Target, a muconolactone isomerase domain-containing protein from Acidobacteriota: MQFLVLTERKTDHFPAEEWTRERIAAEGQRVRELYGAGVVRSIWRRKDKPGAALLIEASSEAAAREAIESLPLAKLGMISFPVVTELEPYPALGPS

Starting binder, a nanobody (VHH): EVQLVESGGGLVQPGGSLRLSCAASGFTSDDYYVAWFRQAPGKEREGVSGIHGWEDITYYADSVKGRFTISSDNAKNTVYLQMNSLRPEDTAVYYCARDDLDDVTSNDEDDIEYWGKGTLVTVSS

Computed backbone of the complex, before any changes:
Amino acid sequence: MQFLVLTERKTDHFPAEEWTRERIAAEGQRVRELYGAGVVRSIWRRKDKPGAALLIEASSEAAAREAIESLPLAKLGMISFPVVTELEPYPALGPS
Amino acid sequence: EVQLVESGGGLVQPGGSLRLSCAASGFTSDDYYVAWFRQAPGKEREGVSGIHGWEDITYYADSVKGRFTISSDNAKNTVYLQMNSLRPEDTAVYYCARDDLDDVTSNDEDDIEYWGKGTLVTVSS
């Protein structure tokens, strides 16, 4: 199953000094691990606010949430996920 | 071979503006941190501003907040420092420095791996 996840960085609650090079590097490393495992299929930086959009491949919503909660910034409470929703193929692009 | 090349320094009057560029070449990582440092004659090097290139998270020293703006253009592999309302105390050699975030183990500014040669900014009437 595929899930859309939108994240937001809590930049209003954590000043710039909290977003250290080590924390940002650890986040990237965990994303690369999830990508290599086939769990993160795509990730994009959002242009409307600080955060990311992810396409997650997981067996359930609970598994998708577990994957995103394993992100270092999520463990620190520095990001939120206002959108976690399963996707299905859009009918107009189906078999024709 | 990796390179960082600063440009845009020069002589400007107080209250004037300059834009510094830090052009990166030969780097293979898409995930980076770039910071600007400056060193005035007889002074220790100090941090000015920093950016995580894909995260839009920026840092500014208190002395430059509201006057300087850091930004990135990842299509050109270039980081900019827009310096407005310049003062004589901003006179220094400005350096850009870069870490690739694939393997960062320290937040210490002295551990930033790649440094440019610097560009001179002189603010004088």
């Amino acid at each position: 199953m595929q899930f859309l996840v939108l994240t937001e960085r809590k930049t209003d609650h954590f000043p710039a000094e909290e977003w250290t090079r080590e924390r940002i590097a650890a986040e990237g490393q965990r994303v690369r691990e999830l990508y290599g495992a086939g769990v993160v299929r795509s990730i994009w930086r959002r242009k409307d606010k600080p955060g990311a959009a992810l396409l997650i491949e997981a067996s359930s919503e609970a598994a998708a949430r577990e994957a995103i909660e394993s992100l270092p910034l999520a463990k620190l409470g520095m990001i939120s996920f206002p959108v976690v929703t399963e996707l299905e193929p859009y009918p107009a692009l189906g078999p024709s | 071979e990796v390179q960082l090349v600063e440009s845009g320094g020069g002589l400007v009057q107080p209250g004037g503006s300059l834009r510094l560029s830090c052009a990166a070449s030969g780097f293979t990582s898409d995930d980076y941190y770039v910071a600007w440092f400056r060193q005035a004659p007889g002074k220790e090097r100090e941090g000015v501003s920093g950016i995580h290139g894909w995260e839009d998270i920026t840092y500014y020293a208190d002395s430059v907040k509201g006057r300087f703006t850091i930004s990135s253009d990842n299509a050109k592999n270039t980081v900019y420092l827009q310096m407005n309302s310049l003062r004589p105390e901003d006179t220094a050699v400005y350096y850009c420095a870069r870490d690739d975030l694939d393997d960062v183990t320290s937040n210490d500014e002295d551990d930033i791996e790649y440094w440019g040669k610097g560009t001179l900014v002189t603010v004088s009437s």

The site centred on a helical stretch of the target bearing R21, E22, I24, A25, G28 and R32. Around it lay the target's loop residues R9, W19 and T20 and a strand carrying I43, W44 and R45. The starting binder reached R21 with Y33 of CDR1, spanned R9, W19 and R45 with CDR2, and laid CDR3 along the helix. Numbering is sequential along each chain, with no antibody scheme applied. Every structure and outcome here came from a prediction, and none was measured experimentally.

The first candidate carried N107D in CDR3, and the modelled interface deteriorated. Binder N107 had rested on target T20 and E22 and made hydrogen bonds involving the backbone at R21 and E22. The mutant could not be placed with confidence, so its contacts were unknown. An added negative charge near target E22 was one possible cause. The starting design remained the current lead.

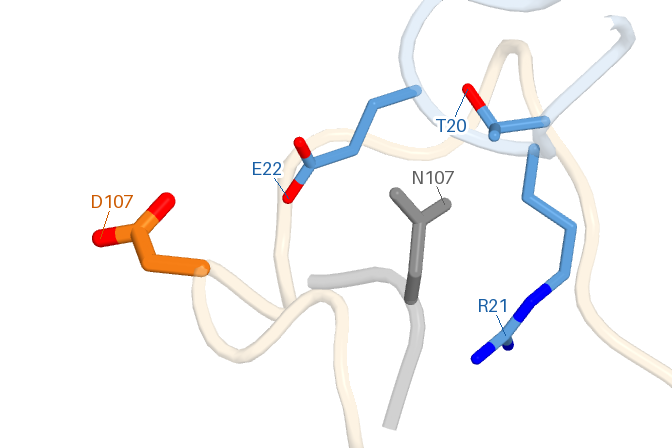
N107D laid onto the earlier design's pose beside target T20, R21 and E22, with the old side chain gray, the new one orange and target residues blue. Dashes in these pictures mark polar contacts in a single prediction; only those that persist from model to model count as bonds in the text.

With E55F in CDR2, the modelled interface improved. The glutamate had lain against target R9 and formed a salt bridge with it. Phenylalanine still lay against R9, hydrogen-bonded to it through the binder backbone, and also reached target I24 and L73. Binder Y59 picked up target A16 and W19, while the salt bridge from binder D102 to target R32 disappeared. A ring covering both the arginine and its nonpolar neighbours seemed to be worth more than the charge pair. This candidate became the current lead.

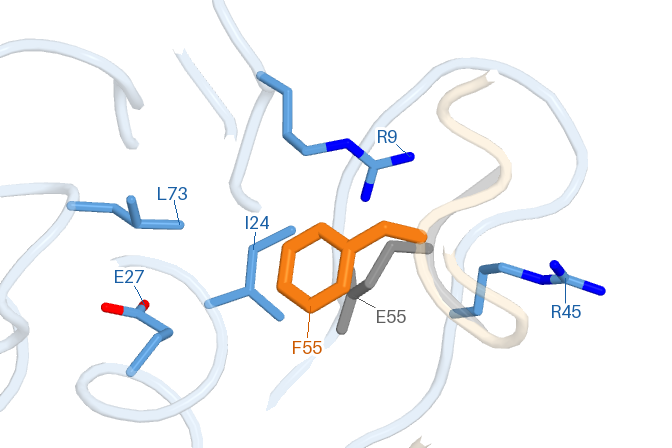
E55F among target R9, I24, E27, R45 and L73.

F55D+L101F made the modelled interface deteriorate sharply. In the current lead, binder F55 had covered target R9, I24 and L73, and L101 in CDR3 had touched target R21, I24 and A25. The pair of mutations left no reliable pose. Loss of the ring at 55 or extra bulk at 101 could have been responsible, and their effects could not be separated. Neither was kept.

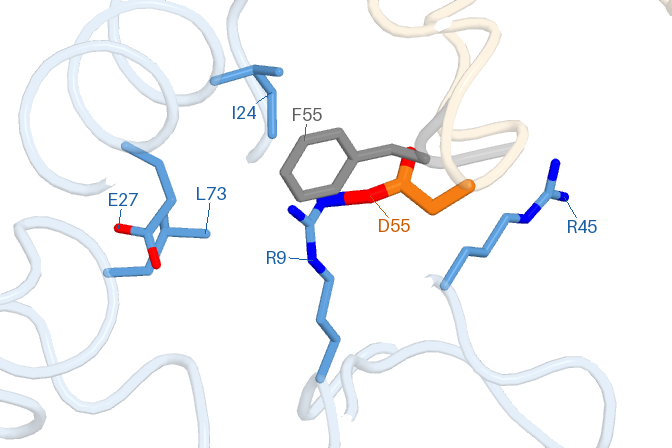
F55D with target R9, I24, E27, R45 and L73.

N107D, now on the F55 background, left the modelled interface essentially unchanged. The aspartate kept the packing on target T20 and E22 and the backbone hydrogen bonds. It gained a hydrogen bond to T20, but also brought its charge close to that of E22. Binder W54 reached target I43, and Y59 let go of target A16 and W19. Gains and losses may have cancelled, and the current lead kept its asparagine.

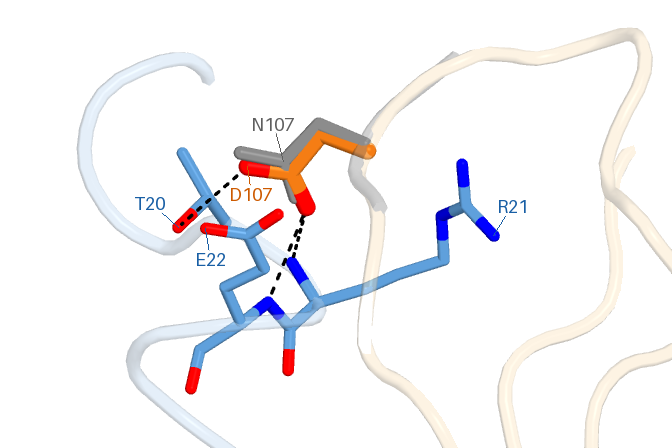
N107D next to target T20, R21 and E22.

The modelled interface improved with D31F in CDR1. The aspartate had made no lasting contact, whereas phenylalanine settled on target I24, A25 and G28. Alanine and glycine leave a low, largely nonpolar patch on a helix, which plausibly suited a flat ring. The salt bridge between binder D102 and target R32 returned, although binder F55 lost target L73. D31F joined E55F in the current lead.

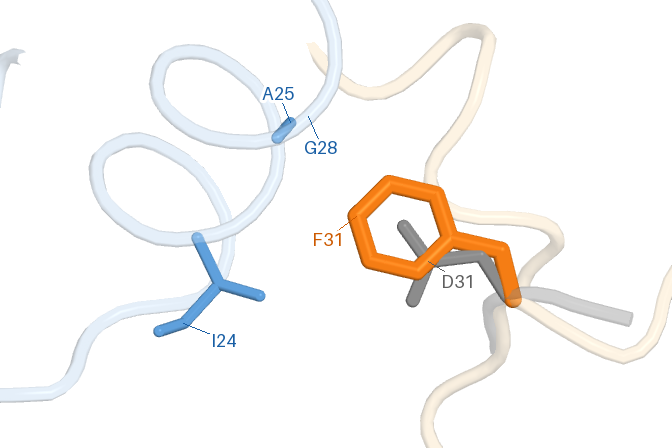
D31F against target I24, A25 and G28.

L101I caused a large deterioration of the modelled interface. Leucine had touched both R21 and I24 of the target, and isoleucine held only R21. Binder Y33 and H52 also came off R21, and F31 came off target A25. New contacts from binder G53 to target R45 and from F55 to target L73 did not compensate. The two side chains are equal in size and similarly nonpolar, so shape was the likely issue, with isoleucine branching closer to the backbone. The mutation was dropped.

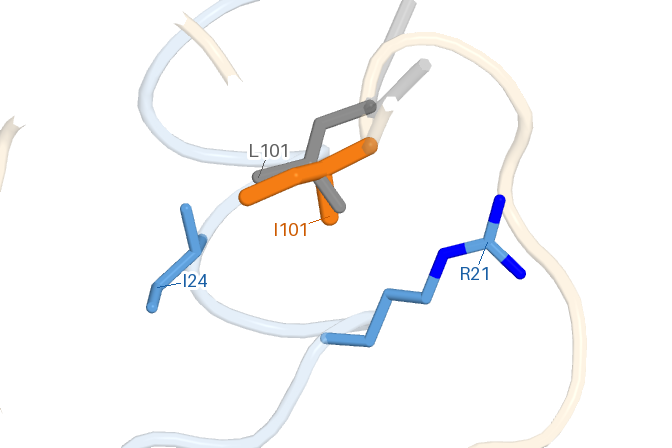
L101I beside target R21 and I24.

For Y33V in CDR1, the modelled interface deteriorated markedly. The tyrosine had packed against target R21, which the shorter valine only grazed. Binder V104 lost R21 as well, F31 lost target A25, and H52 lost its hydrogen bond to the backbone of target W19. An aromatic ring offers a broad surface to an arginine, and removing it appeared to unsettle all three binder loops. Y33 stayed.

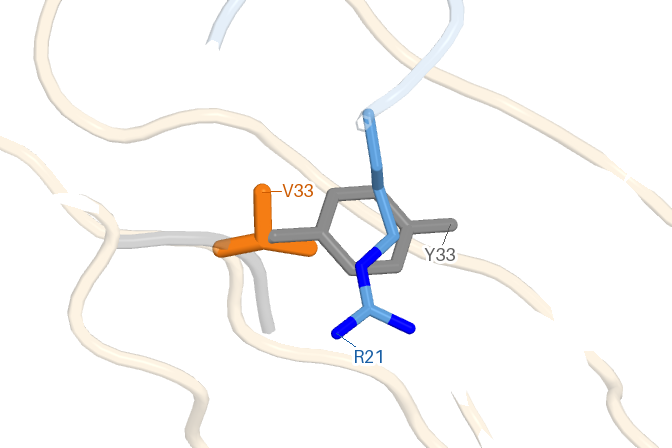
Y33V and target R21.

The candidate with I57V+V104T showed a deterioration of the modelled interface. In CDR2, V57 kept the contact that isoleucine had made with target W19 and added target A16. In CDR3, valine had packed on target R21 and E22, but the more polar T104 only brushed R21 and A25. Nearby, binder N107 lost hydrogen bonds to target E22. The contact losses clustered around position 104, though neither mutation was tested alone, and both were discarded.

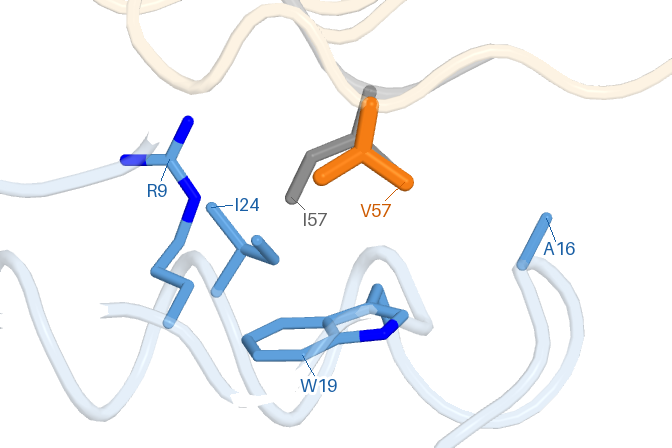
I57V with target R9, A16, W19 and I24.

Under L101D, the modelled interface deteriorated. The aspartate stayed on target I24 but gave up the leucine's contact with R21, and it formed no salt bridge with that arginine. Binder F31 lost target A25, while H52 and S106 lost hydrogen bonds to target W19 and R21, respectively. The setback was smaller than with isoleucine, so nonpolar character alone could not explain the preference at this position. Aspartate branches at the same carbon as leucine, which may have softened the loss. The current lead was unchanged.

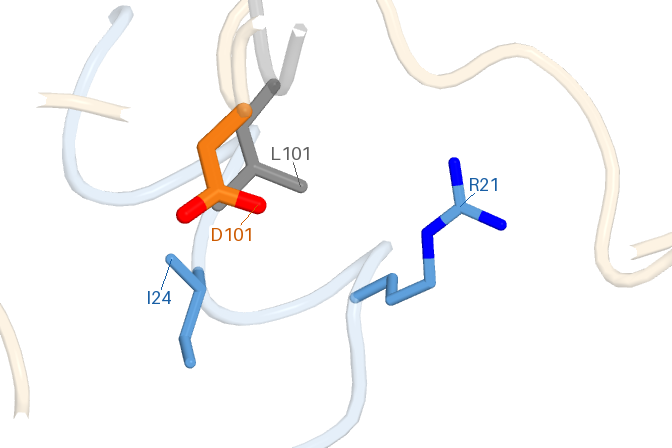
L101D near target R21 and I24.

H52F+D102F improved the modelled interface. In CDR2, histidine had packed on target R21 and I24 and hydrogen-bonded to the backbone of W19. F52 gave up that bond and spread across W19, T20, R21 and I24. In CDR3, F102 replaced a salt bridge to target R32 with packing against the same residue. Binder L101 lost target I24, and N107 exchanged a hydrogen bond to target E22 for one made through its own backbone. Both mutations traded polar contacts for aromatic packing, but the gain could be credited only to the pair. Both entered the current lead.

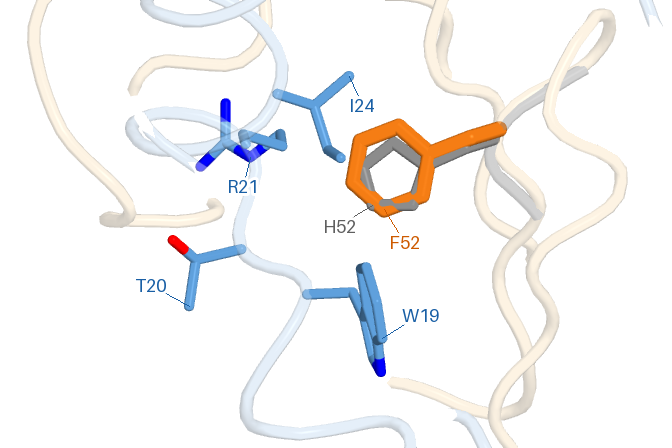
H52F among target W19, T20, R21 and I24.

F55Y brought an improvement in the modelled interface. Like phenylalanine, tyrosine packed on target R9 and I24 and kept the backbone hydrogen bond to R9. The only other change was a loss of packing between binder D56 and target R45. The added hydroxyl might have suited the partly polar surroundings, but the contacts did not explain the gain. The current lead now carried Y55.

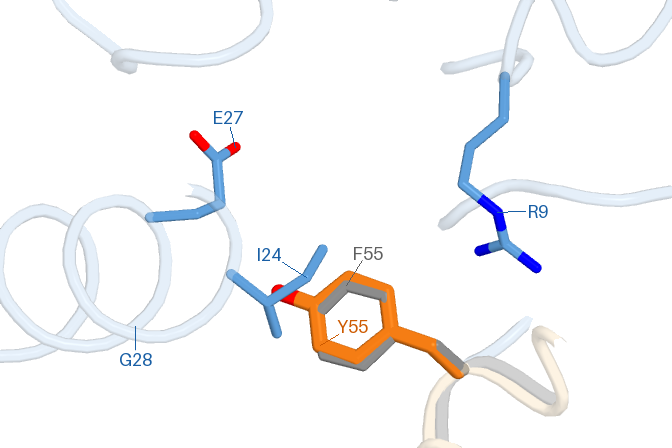
F55Y with target R9, I24, E27 and G28.

After Y55S, the modelled interface deteriorated steeply. Serine hydrogen-bonded to target R9 but provided none of the ring's packing on R9 and I24. Binder F52 lost target T20 and W54 lost target W44, although Y59 gained contacts with target A16 and W19. A hydroxyl without the ring seemed insufficient to hold CDR2 in place, and the mutation was rejected.

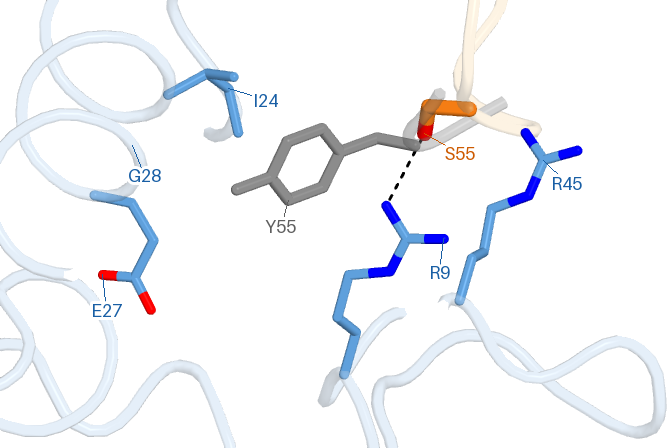
Y55S with target R9, I24, E27, G28 and R45.

L101S also led to a severe deterioration of the modelled interface. Leucine had been touching only target R21 in this lead, and serine made no stable contact at all. More tellingly, binder F31 lost its whole patch on target I24, A25 and G28, while binder F102 moved onto G28. F31 had lost ground with isoleucine and aspartate too, suggesting that L101 helped to position its neighbours. The leucine was retained.

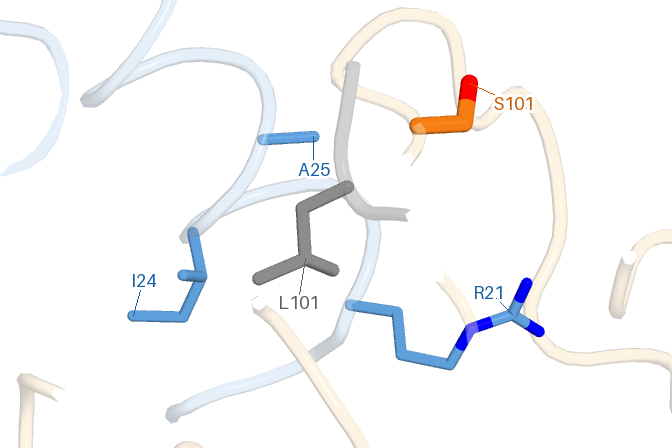
L101S beside target R21, I24 and A25.

With Y55N, the modelled interface deteriorated greatly. Tyrosine had spanned target R9 and I24, whereas the asparagine candidate yielded no trustworthy pose from which to read contacts. The result was consistent with a small polar side chain being unable to stand in for the ring. Y55 remained in the current lead.

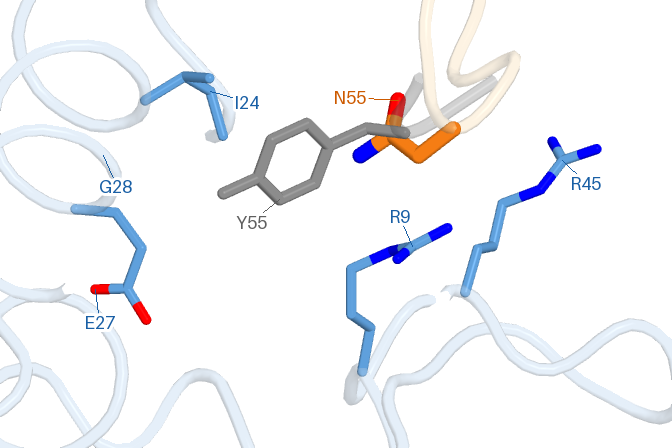
Y55N laid onto the earlier design's pose, with target R9, I24, E27, G28 and R45.

Y55E restored the starting residue, and the modelled interface deteriorated. The glutamate lost the tyrosine's hold on target R9 and I24 without recovering its original salt bridge. The rest of CDR2 shifted: W54 left target W44 and touched I24, I57 left target R9 and touched A16, and F52 lost target T20. The penalty was milder than with serine or asparagine, for reasons the contacts left unclear. It was not carried forward.

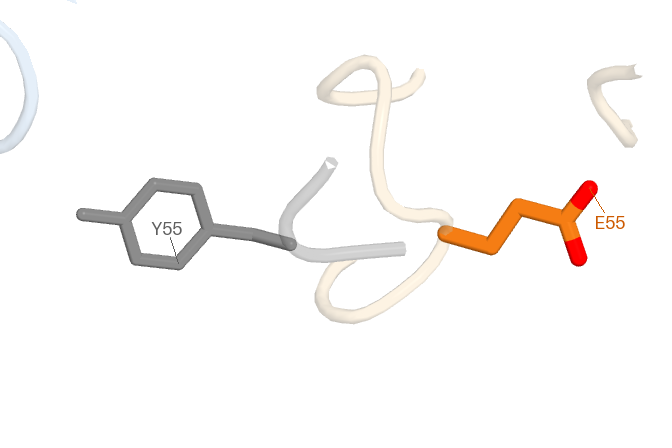
Y55E, with the old binder laid onto the new pose and no target residue close enough to be drawn.

The modelled interface deteriorated with F31I. Phenylalanine had covered target I24, A25 and G28, but isoleucine found no consistent contact. Binder L101 took up I24 and A25, while Y55 lost its packing on target R9 and I112 lost target R21. Since neither aspartate nor isoleucine had engaged this patch, the reach and flat face of the ring probably mattered more than simply being nonpolar. F31 was kept.

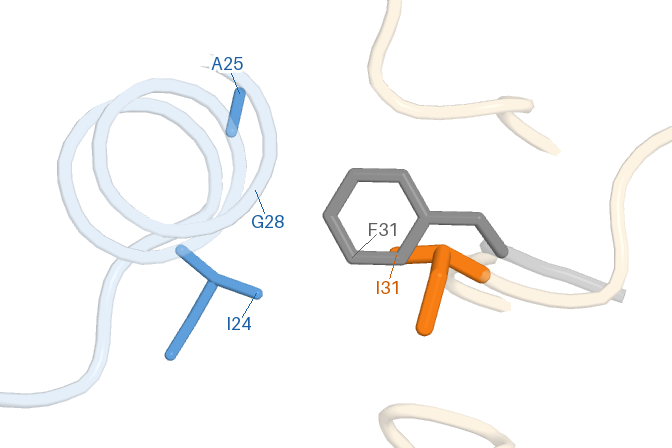
F31I with target I24, A25 and G28.

N107D on this lead made no appreciable difference to the modelled interface. The aspartate preserved the backbone hydrogen bonds with target R21 and E22 and the packing on E22, but lost T20 and again placed like charges together. Backbone bonds depend little on side-chain identity, which could explain the tolerance here, though not the setback on the starting design. The current lead retained N107.

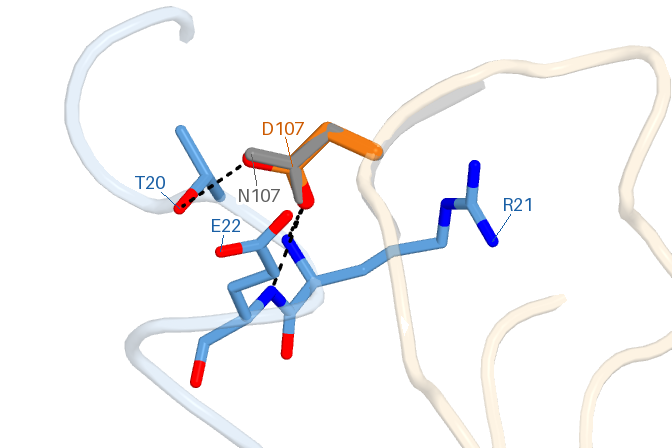
N107D alongside target T20, R21 and E22.

The best design overall was the lead established by F55Y, which differed from the start by D31F+H52F+E55Y+D102F. Its modelled interface was greatly improved over the starting one and was predicted with confidence.

Its sequence was: EVQLVESGGGLVQPGGSLRLSCAASGFTSDFYYVAWFRQAPGKEREGVSGIFGWYDITYYADSVKGRFTISSDNAKNTVYLQMNSLRPEDTAVYYCARDDLFDVTSNDEDDIEYWGKGTLVTVSS

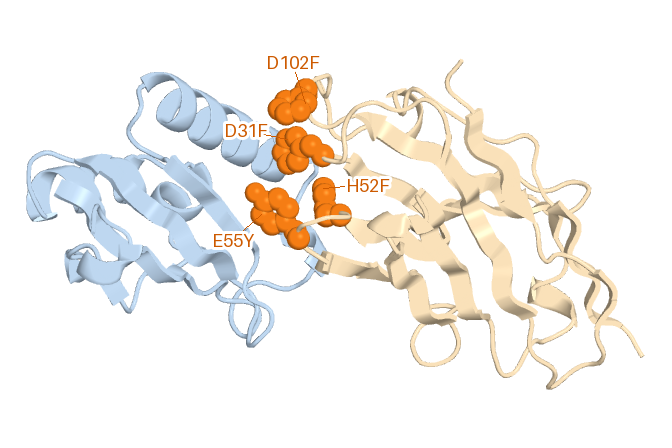
The whole final complex, with the target pale blue, the binder pale orange and the side chains that differ from the start as orange spheres.

Taken together, the predictions favored aromatic packing on this arginine-rich site. The clearest preferences were for phenylalanine at binder position 31, over target I24, A25 and G28, and a ring at 55, preferably tyrosine, across target R9 and I24. Phenylalanines at 52, against target W19, T20, R21 and I24, and at 102, against target R32, were supported only as a pair.

Target R21 was the hub, surrounded by binder Y33, F52, L101, V104 and I112 and paired with D99. The predictions favored keeping tyrosine at 33 and leucine at 101. Binder W54 on the target strand, and the salt bridges from D56 to target R45 and from D99 to R21, persisted but were never tested. Position 107 supplied backbone hydrogen bonds to target R21 and E22, and aspartate there offered no advantage over asparagine.

The predictions argued against small or acidic residues at 55, isoleucine at 31, valine at 33, isoleucine, serine or aspartate at 101, and the pair I57V+V104T. Adding an acid merely because a target arginine lay nearby did not help at either 55 or 101.